# A nanobody against a PadR domain, mutation by mutation

The starting design is a nanobody that sets all three CDR loops against a PadR N-terminal domain-containing transcription regulator from Amycolatopsis.

Target sequence: MEISQLLKGVLDLAVLAVLREDDGYGYDVLRRLRQAGLDEVGDASVYGTLRRLYKGGLLTSYVVPSEEGPHRKYYSMNELGRRRLAESGNTWRTFAKTMDNLLGEAS

Starting nanobody: QVQLVESGGGLVQAGDSLTLSCAASGRTESIWYAGWFRQHPGKEREFVASIDWDNGDTYYADSVKGRFTISRDDVKNMVYLQMNSLKPEDTAVYYCAANNNDAVIGRPSEADYWGQGTQVTVSS

Predicted starting complex, target first:
Amino acid sequence: MEISQLLKGVLDLAVLAVLREDDGYGYDVLRRLRQAGLDEVGDASVYGTLRRLYKGGLLTSYVVPSEEGPHRKYYSMNELGRRRLAESGNTWRTFAKTMDNLLGEAS
Amino acid sequence: QVQLVESGGGLVQAGDSLTLSCAASGRTESIWYAGWFRQHPGKEREFVASIDWDNGDTYYADSVKGRFTISRDDVKNMVYLQMNSLKPEDTAVYYCAANNNDAVIGRPSEADYWGQGTQVTVSS
């Protein structure tokens, strides 16, 4: 099973977790996900996730002017996004514990 | 993949108005920003206007502020440029542009997709 298949189920959670630390634009969020160990995450998937979370009312956005490159659209997690992160994080921890127990039953 | 097709160009007199249209097709759900550039004879493409596909925020070159209005119809996948108070200096080939990332379009390098262009000629 490829890591990219696992990511399909949890990419929203991962993106929200990155934005909890700091606001970010798409490439920045992609870079932070890869630095966290999700090396195979694609840029289109991250951009699509940010847009979906924004349209779903979980993020707000603003533009930051740049003197050296393009102006970038930054995303910020709002209160609804923070609640979704907490809820989804709890669901993930329960799922991960269940899977760890199943995989460890041979001991 | 997005395809862009411009229409509405033509020959007009100074002071006239003209509306350019751009029809987007293909993977239009991937459009983040759309915009218009123009190219004067012998010059590089220059920015005219752009619009955020999601929230409708608009950006204009100083040379067209107050005279040109960009808008979009995200149901019909159309981008429009209303050009008022046209001047001979506005004579150019106008290109529709779009991208699929979070860079605000203000330079040609920020566009991923281009139309073929439509000629606008403003006679004095």
């Amino acid at each position: 099973m490829e890591i990219s298949q696992l990511l399909k189920g949890v990419l929203d959670l991962a993106v929200l977790a990155v934005l909890r630390e700091d606001d970010g634009y798409g490439y920045d969020v992609l870079r932070r996900l890869r630095q966290a160990g999700l090396d195979e995450v694609g840029d289109a998937s991250v951009y699509g996730t940010l847009r979906r979370l924004y349209k779903g009312g979980l993020l707000t956005s603003y533009v930051v002017p740049s003197e050296e490159g393009p102006h970038r659209k930054y995303y910020s997690m709002n209160e609804l996004g923070r609640r979704r992160l907490a809820e989804s994080g709890n669901t993930w921890r329960t799922f991960a514990k269940t899977m760890d127990n199943l995989l460890g039953e041979a001991s | 993949q997005v395809q862009l097709v411009e229409s509405g160009g033509g020959l007009v007199q100074a002071g006239d108005s003209l509306t350019l249209s751009c029809a987007a097709s293909g993977r239009t759900e991937s459009i983040w920003y759309a915009g218009w550039f123009r190219q004067h004879p012998g010059k590089e493409r220059e920015f005219v206007a752009s619009i955020d596909w999601d929230n409708g925020d608009t950006y204009y070159a100083d040379s067209v502020k107050g005279r040109f209005t960009i808008s979009r119809d995200d149901v019909k996948n159309m981008v429009y440029l209303q050009m008022n108070s046209l001047k001979p200096e506005d004579t150019a080939v106008y290109y529709c542009a779009a991208n699929n990332n979070d860079a605000v379009i203000g330079r040609p390098s920020e566009a991923d997709y281009w139309g073929q262009g439509t000629q606008v000629t403003v006679s004095s």

Residues are numbered sequentially along each chain, not by an antibody scheme. In CDR1, W32 lies against the target's Y47, R51 and Y75, while the backbones of E29 and I31 hydrogen-bond to that same arginine. In CDR2, D52 pairs with target K73, and D54 with target R51, K55 and K73. CDR3 follows the target from P70 to K73, with D102 and V104 making backbone hydrogen bonds.

Every structure and outcome here is computed, so a gain or loss describes a predicted interface that no experiment has tested. Each mutant is compared with the parent sequence, meaning the best design up to that point.

## The CDR3 flank and the CDR2 acids

Binder G106 has no steady contact with the target. What does G106L do?

It brings a predicted gain and is carried forward. The leucine rests against H71 in a target loop, probably covering surface that glycine, with no side chain, leaves open.

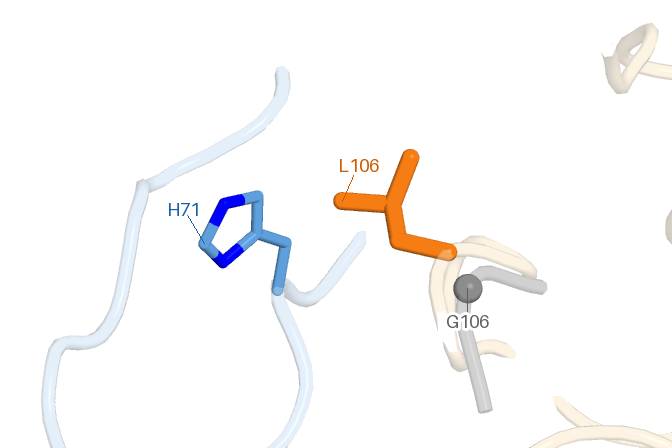
G106L beside target H71, with the old residue in gray, the new one in orange and the target in blue. Here and below, any dashes link polar atoms that lie close in one sampled model; only those that persist from model to model count as bonds in the text.

Binder S30 grazes target R51, D52 forms a salt bridge with target K73, and R107 hydrogen-bonds to the backbone of target G69. How do S30W, D52E and R107K fare together?

The mutant is computed to be strongly unfavorable and is set aside. W30 still only grazes the arginine, E52 keeps the salt bridge and lies along the lysine, and K107 has no lasting contact. The longer acid may fit poorly, but its effect cannot be separated from the others.

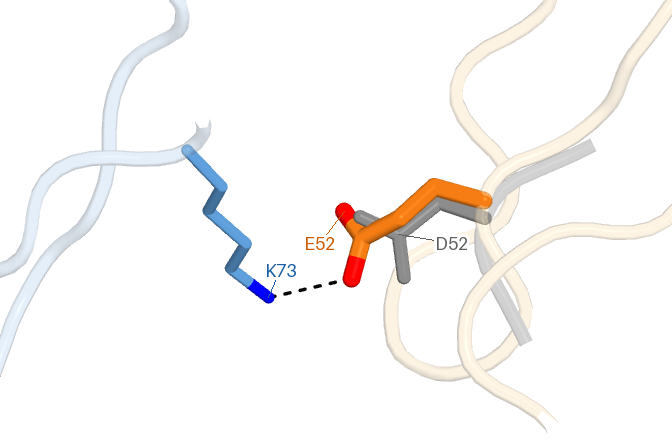
D52E beside target K73.

In the parent sequence, D54 forms salt bridges with R51 and K55 on a target helix. What follows from D54W?

A predicted loss follows, so aspartate stays. The tryptophan leans on target R51 and the pose shifts. Binder N55 and D57 now reach target K73, and D57 also bonds to target Y54, but CDR1 loses its backbone bonds to R51 and its contact with Y75. A bulky neutral ring seems a poor substitute for an acid beside these basic residues.

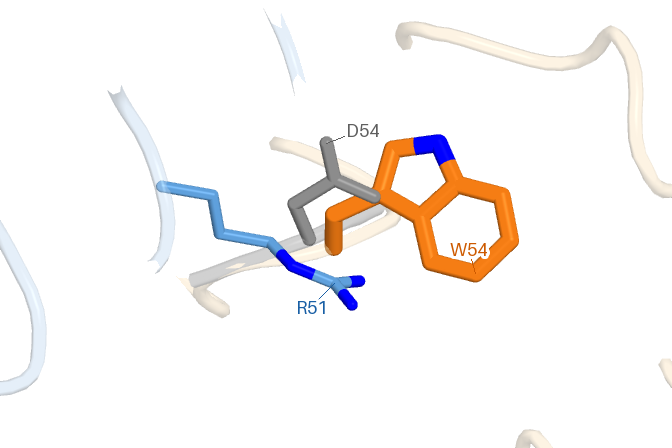
D54W near target R51, with the old binder laid onto the new pose.

## The CDR1 aromatics

Binder W32 touches target Y47, R51 and Y75. How does W32Y compare?

This mutation is computed to be favorable and joins the parent sequence. Tyrosine keeps the contacts with target Y47 and R51 but no longer presses on Y75, while binder D54 gains contact with target Y54. The smaller ring may let the neighboring loop settle against the helix.

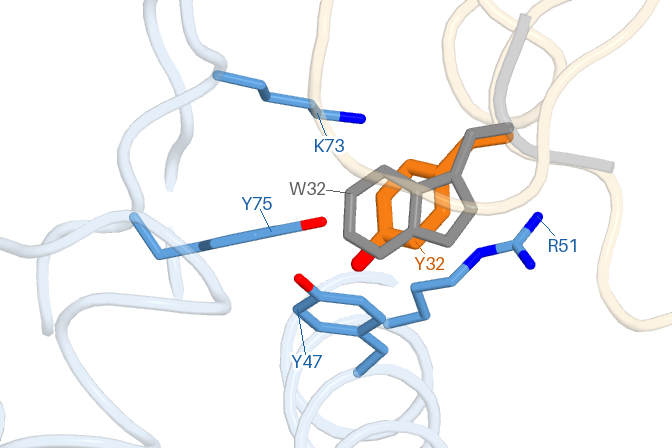
W32Y among target Y47, R51, K73 and Y75.

Binder Y32 now sits against target Y47 and R51, Y59 brushes target V63, and R107 bonds to the backbone of target G69. What happens with Y32L, Y59S and R107Q?

The prediction is essentially unchanged, and the parent sequence stays. L32 keeps the same partners, while S59 and Q107 have no steady ones. Binder D102 gains a bond to the backbone of target Y27, and binder D54 leaves target Y54. Unless these effects cancel, leucine can apparently stand in for the ring, and the contacts at 59 and 107 matter little.

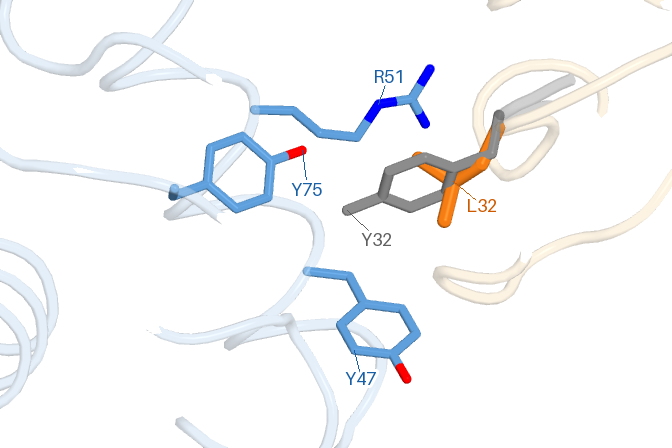
Y32L with target Y47, R51 and Y75.

Binder Y33 lightly touches target V63 and K73, E110 rests on target P70, and D112 has no regular partner. What do Y33F, E110D and D112I do together?

They give a predicted gain, and all three are kept. F33 and binder D52 now lie against target K73, D110 only skims P70, and I112 has no steady contact. Binder D54 loses its salt bridge to K73, and R107 its bond to G69. Closer packing around the lysine is a plausible cause, though this mutant does not isolate it.

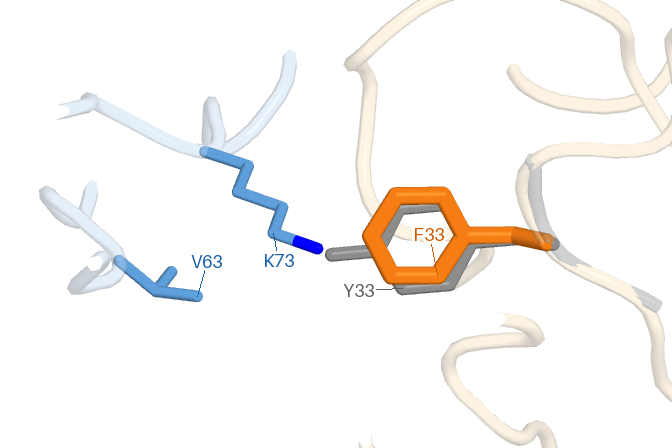
Y33F beside target V63 and K73.

Binder F33 lies against target K73. What is the effect of F33D?

The predicted loss is large, and phenylalanine remains. Despite the nearby positive charge, D33 makes no lasting contact, although binder D54 regains its salt bridge to K73. Lysine has a long hydrocarbon stem beneath its charge, and position 33 probably serves to cover that stem.

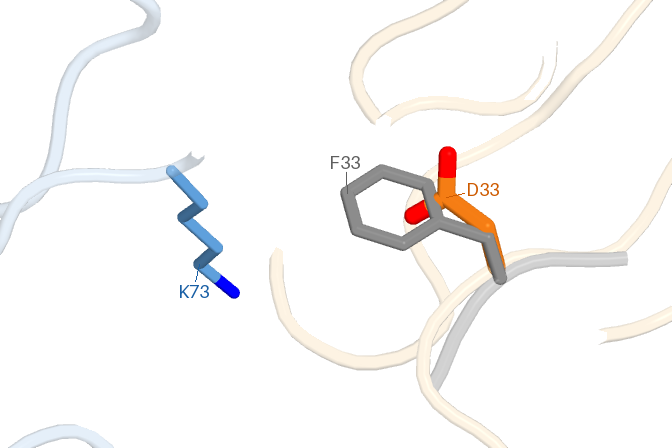
F33D beside target K73.

## Around the rim of the interface

Binder D110 only skims target P70. What comes of D110E, which restores the starting residue?

The change is computed to be neutral and is not adopted. Glutamate rests on the proline again, and binder R107 recovers its bond to target G69. These contacts seem to add little, which suggests that the earlier triple mutant owes its gain to Y33F, D112I or both.

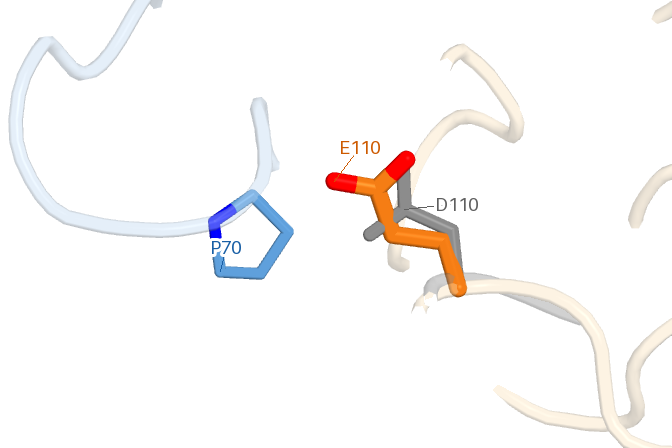
D110E beside target P70.

Binder N101 sits against target Y47. How does N101D fare?

There is no clear predicted gain or loss, so asparagine stays. D101 keeps the tyrosine contact and adds a salt bridge to target R72, while binder D52 loses its packing against K73. Since binder D102 already pairs with R72, another acid may only repay the cost of shedding its water.

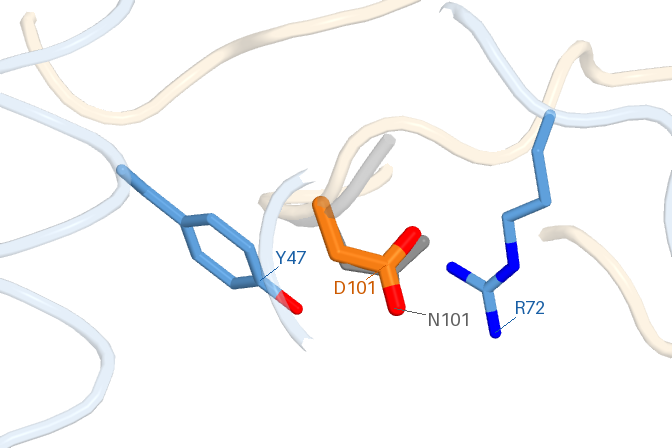
N101D with target Y47 and R72.

Binder Y59 brushes target V63. What does removing its hydroxyl through Y59F do?

The prediction stays level, and the parent sequence is retained. Phenylalanine makes the same glancing contact, so the hydroxyl appears to contribute little.

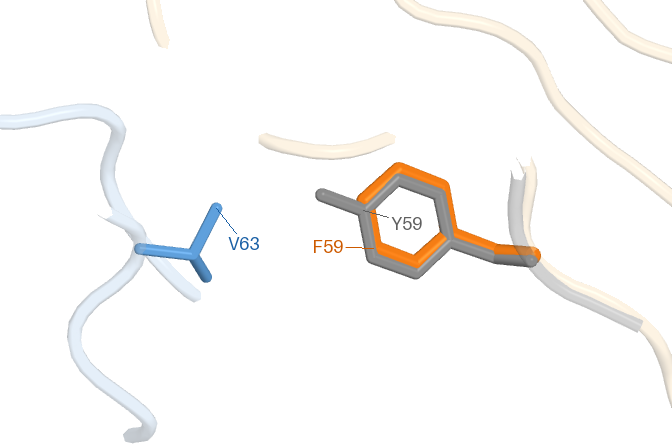
Y59F near target V63.

The backbone of binder I31 bonds to target R51, Y59 brushes target V63, and R107 skirts target E68, G69 and P70. What follows from I31D, Y59L and R107I?

Together they are computed to be strongly unfavorable and are dropped. The mutant cannot be placed reliably on the target, so its contacts offer no explanation. Other substitutions at 59 and 107 are tolerated, which casts suspicion on I31D, perhaps through a change in CDR1 shape, without proving it responsible.

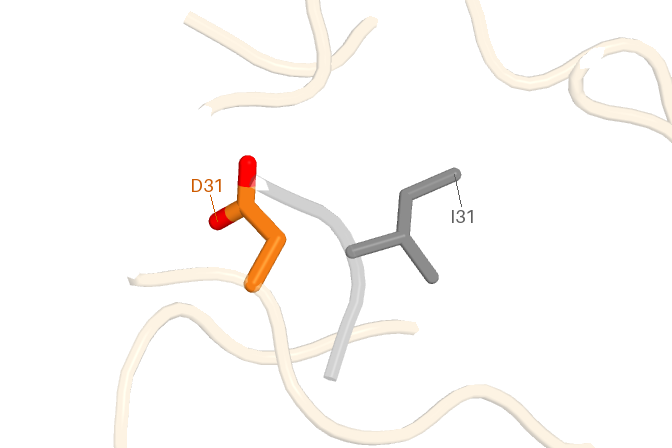
I31D, with no target residue close enough to be drawn.

## The target's basic patch and adjoining loop

Binder D52 lies along target K73 and pairs with its charge. What happens with D52S?

This single mutation causes a large predicted loss and is rejected. No dependable binding arrangement emerges. Serine is shorter and uncharged, so the likely cause is the removal of a salt bridge that helps locate the nanobody.

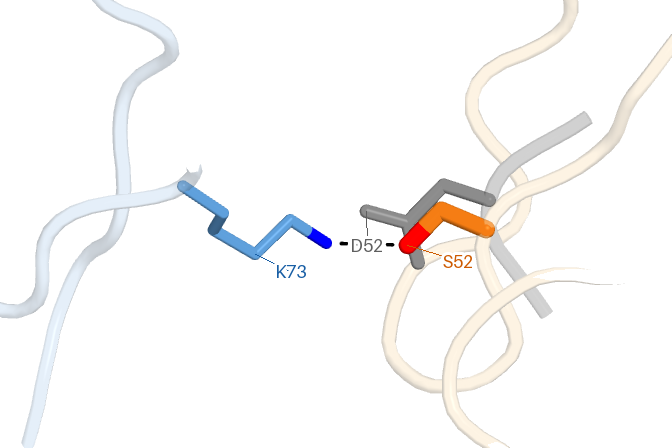
D52S beside target K73.

Binder V104 nestles against target V63 and H71, and its backbone bonds to that of H71. How does V104S compare?

It is computed to be unfavorable, and valine is retained. Serine keeps those contacts and adds a hydrogen bond to the H71 backbone. Binder Y32 and D54 also gain contacts with target K73, and D102 with target Y27. The contacts alone do not explain the loss, but a polar hydroxyl may be costly where valine buries nonpolar surface.

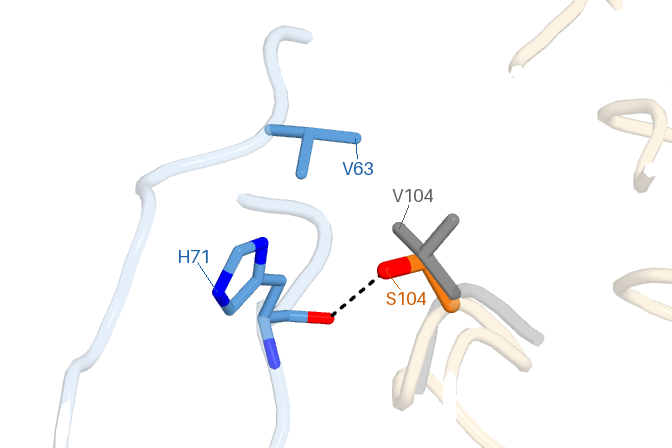
V104S with target V63 and H71.

In the current parent sequence, Y32 touches target Y47 and R51 and hydrogen-bonds to Y75. Binder D52 pairs with target K73, while binder D54 bridges target R51 and K55 and touches Y54. What do Y32T, D52E and D54H do?

The result is a large predicted loss, with no trustworthy placement on the target, and none is kept. Removing a ring, lengthening one acid and replacing another probably disturbs much of the grip on the basic patch. Both mutants containing D52E fare badly, but neither tests it alone.

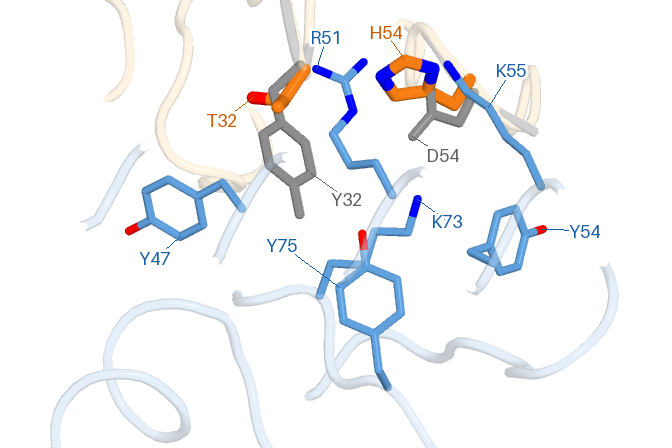
D54H and Y32T laid onto the earlier design's pose, with target Y47, R51, Y54, K55, K73 and Y75.

Binder S30 grazes target R51, and Y32 meets target Y47, R51 and Y75. Binder D102 touches target Y25, pairs with R72 and bonds to the backbones of G26 and K73. How do S30N, Y32V and D102T fare?

This combination is computed to be strongly unfavorable, leaving the parent sequence in place. N30 remains peripheral, and V32 loses steady contact. T102 keeps the bonds to the target backbone but gives up Y25 and the R72 salt bridge. Valine's short reach, the missing charge or both could be responsible.

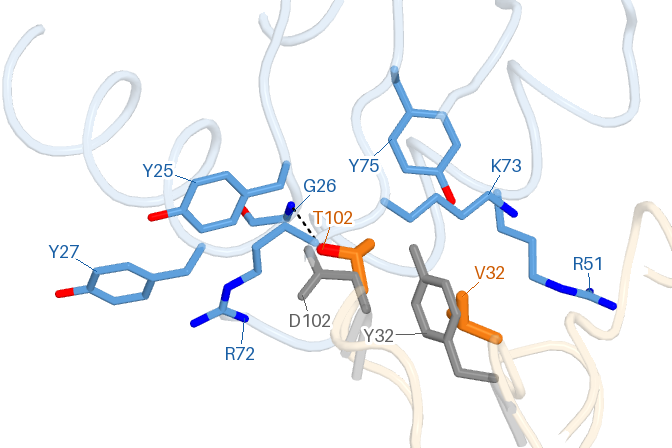
D102T and Y32V with target Y25, G26, Y27, R51, R72, K73 and Y75.

Binder S30 grazes target R51, N55 rests on target Y54, and A103 on target P70. What comes of S30D, N55D and A103V?

The predicted effect is negligible, and they are not carried forward. Each keeps its old contact, while D55 adds a salt bridge to target K73 and V103 reaches target R72. Binder D52 and D102, however, lose their packing against K73 and Y25 respectively, so the new contacts may simply displace existing ones.

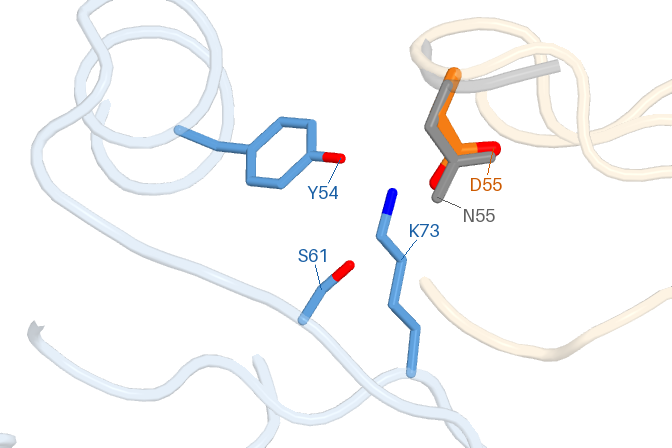
N55D with target Y54, S61 and K73.

Binder D54 forms salt bridges with target R51 and K55 and lies against target Y54. What does the similarly shaped amide of D54N do?

It produces a large predicted loss, and aspartate stays. N54 hydrogen-bonds to target R51 and still touches Y54, but the salt bridges are gone. Binder Y32 also switches its hydrogen bond from target Y75 to the backbone of Y47. With size nearly constant, charge is the likely explanation, consistent with the loss from D54W.

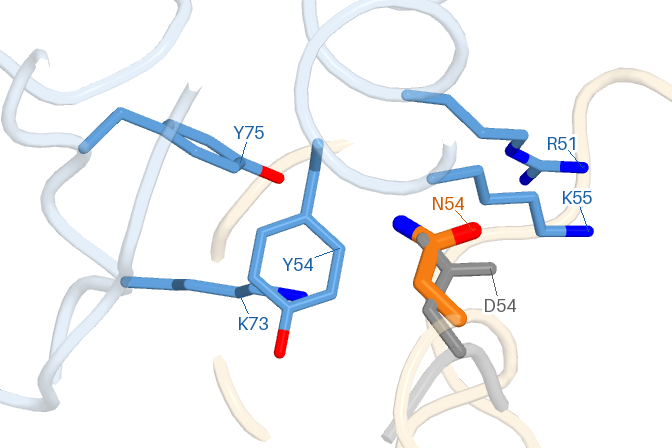
D54N among target R51, Y54, K55, K73 and Y75.

## The whole interface

The best design carries W32Y, Y33F, G106L, E110D and D112I. It shows a large predicted gain over the start, and its interface is modelled with confidence.

Final nanobody: QVQLVESGGGLVQAGDSLTLSCAASGRTESIYFAGWFRQHPGKEREFVASIDWDNGDTYYADSVKGRFTISRDDVKNMVYLQMNSLKPEDTAVYYCAANNNDAVILRPSDAIYWGQGTQVTVSS

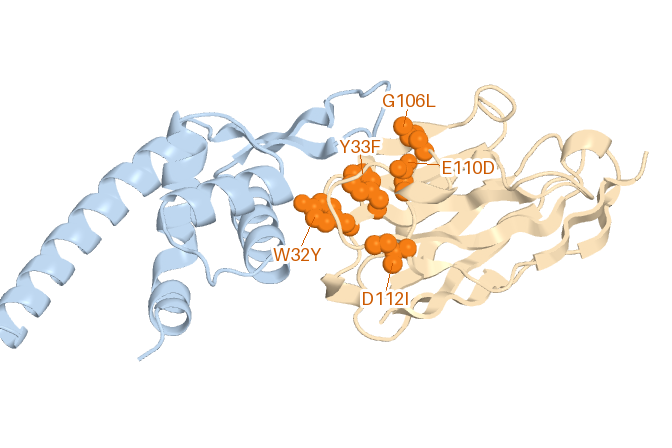
The final complex, with the target in pale blue, the binder in pale orange and side chains that differ from the start as orange spheres.

The predictions favor aspartates facing the target's basic residues: binder D52 against K73, and binder D54 against R51 and K55. Binder D102 probably plays a similar part at R72, though it is changed only alongside other residues.

They also favor nonpolar surface around those charges, with binder F33 along target K73, V104 against target V63 and H71, and L106 on H71. At binder position 32, tyrosine is preferred to tryptophan and leucine appears acceptable, whereas valine and threonine occur only in mutants with large predicted losses.

The changes to avoid are neutralizing binder 52 or 54, placing an acid at 33 and exchanging valine for serine at 104, with I31D and D52E also suspect. Binder positions 59, 101 and 110 tolerate conservative changes, and extra hydrogen bonds or salt bridges do not by themselves bring a predicted gain.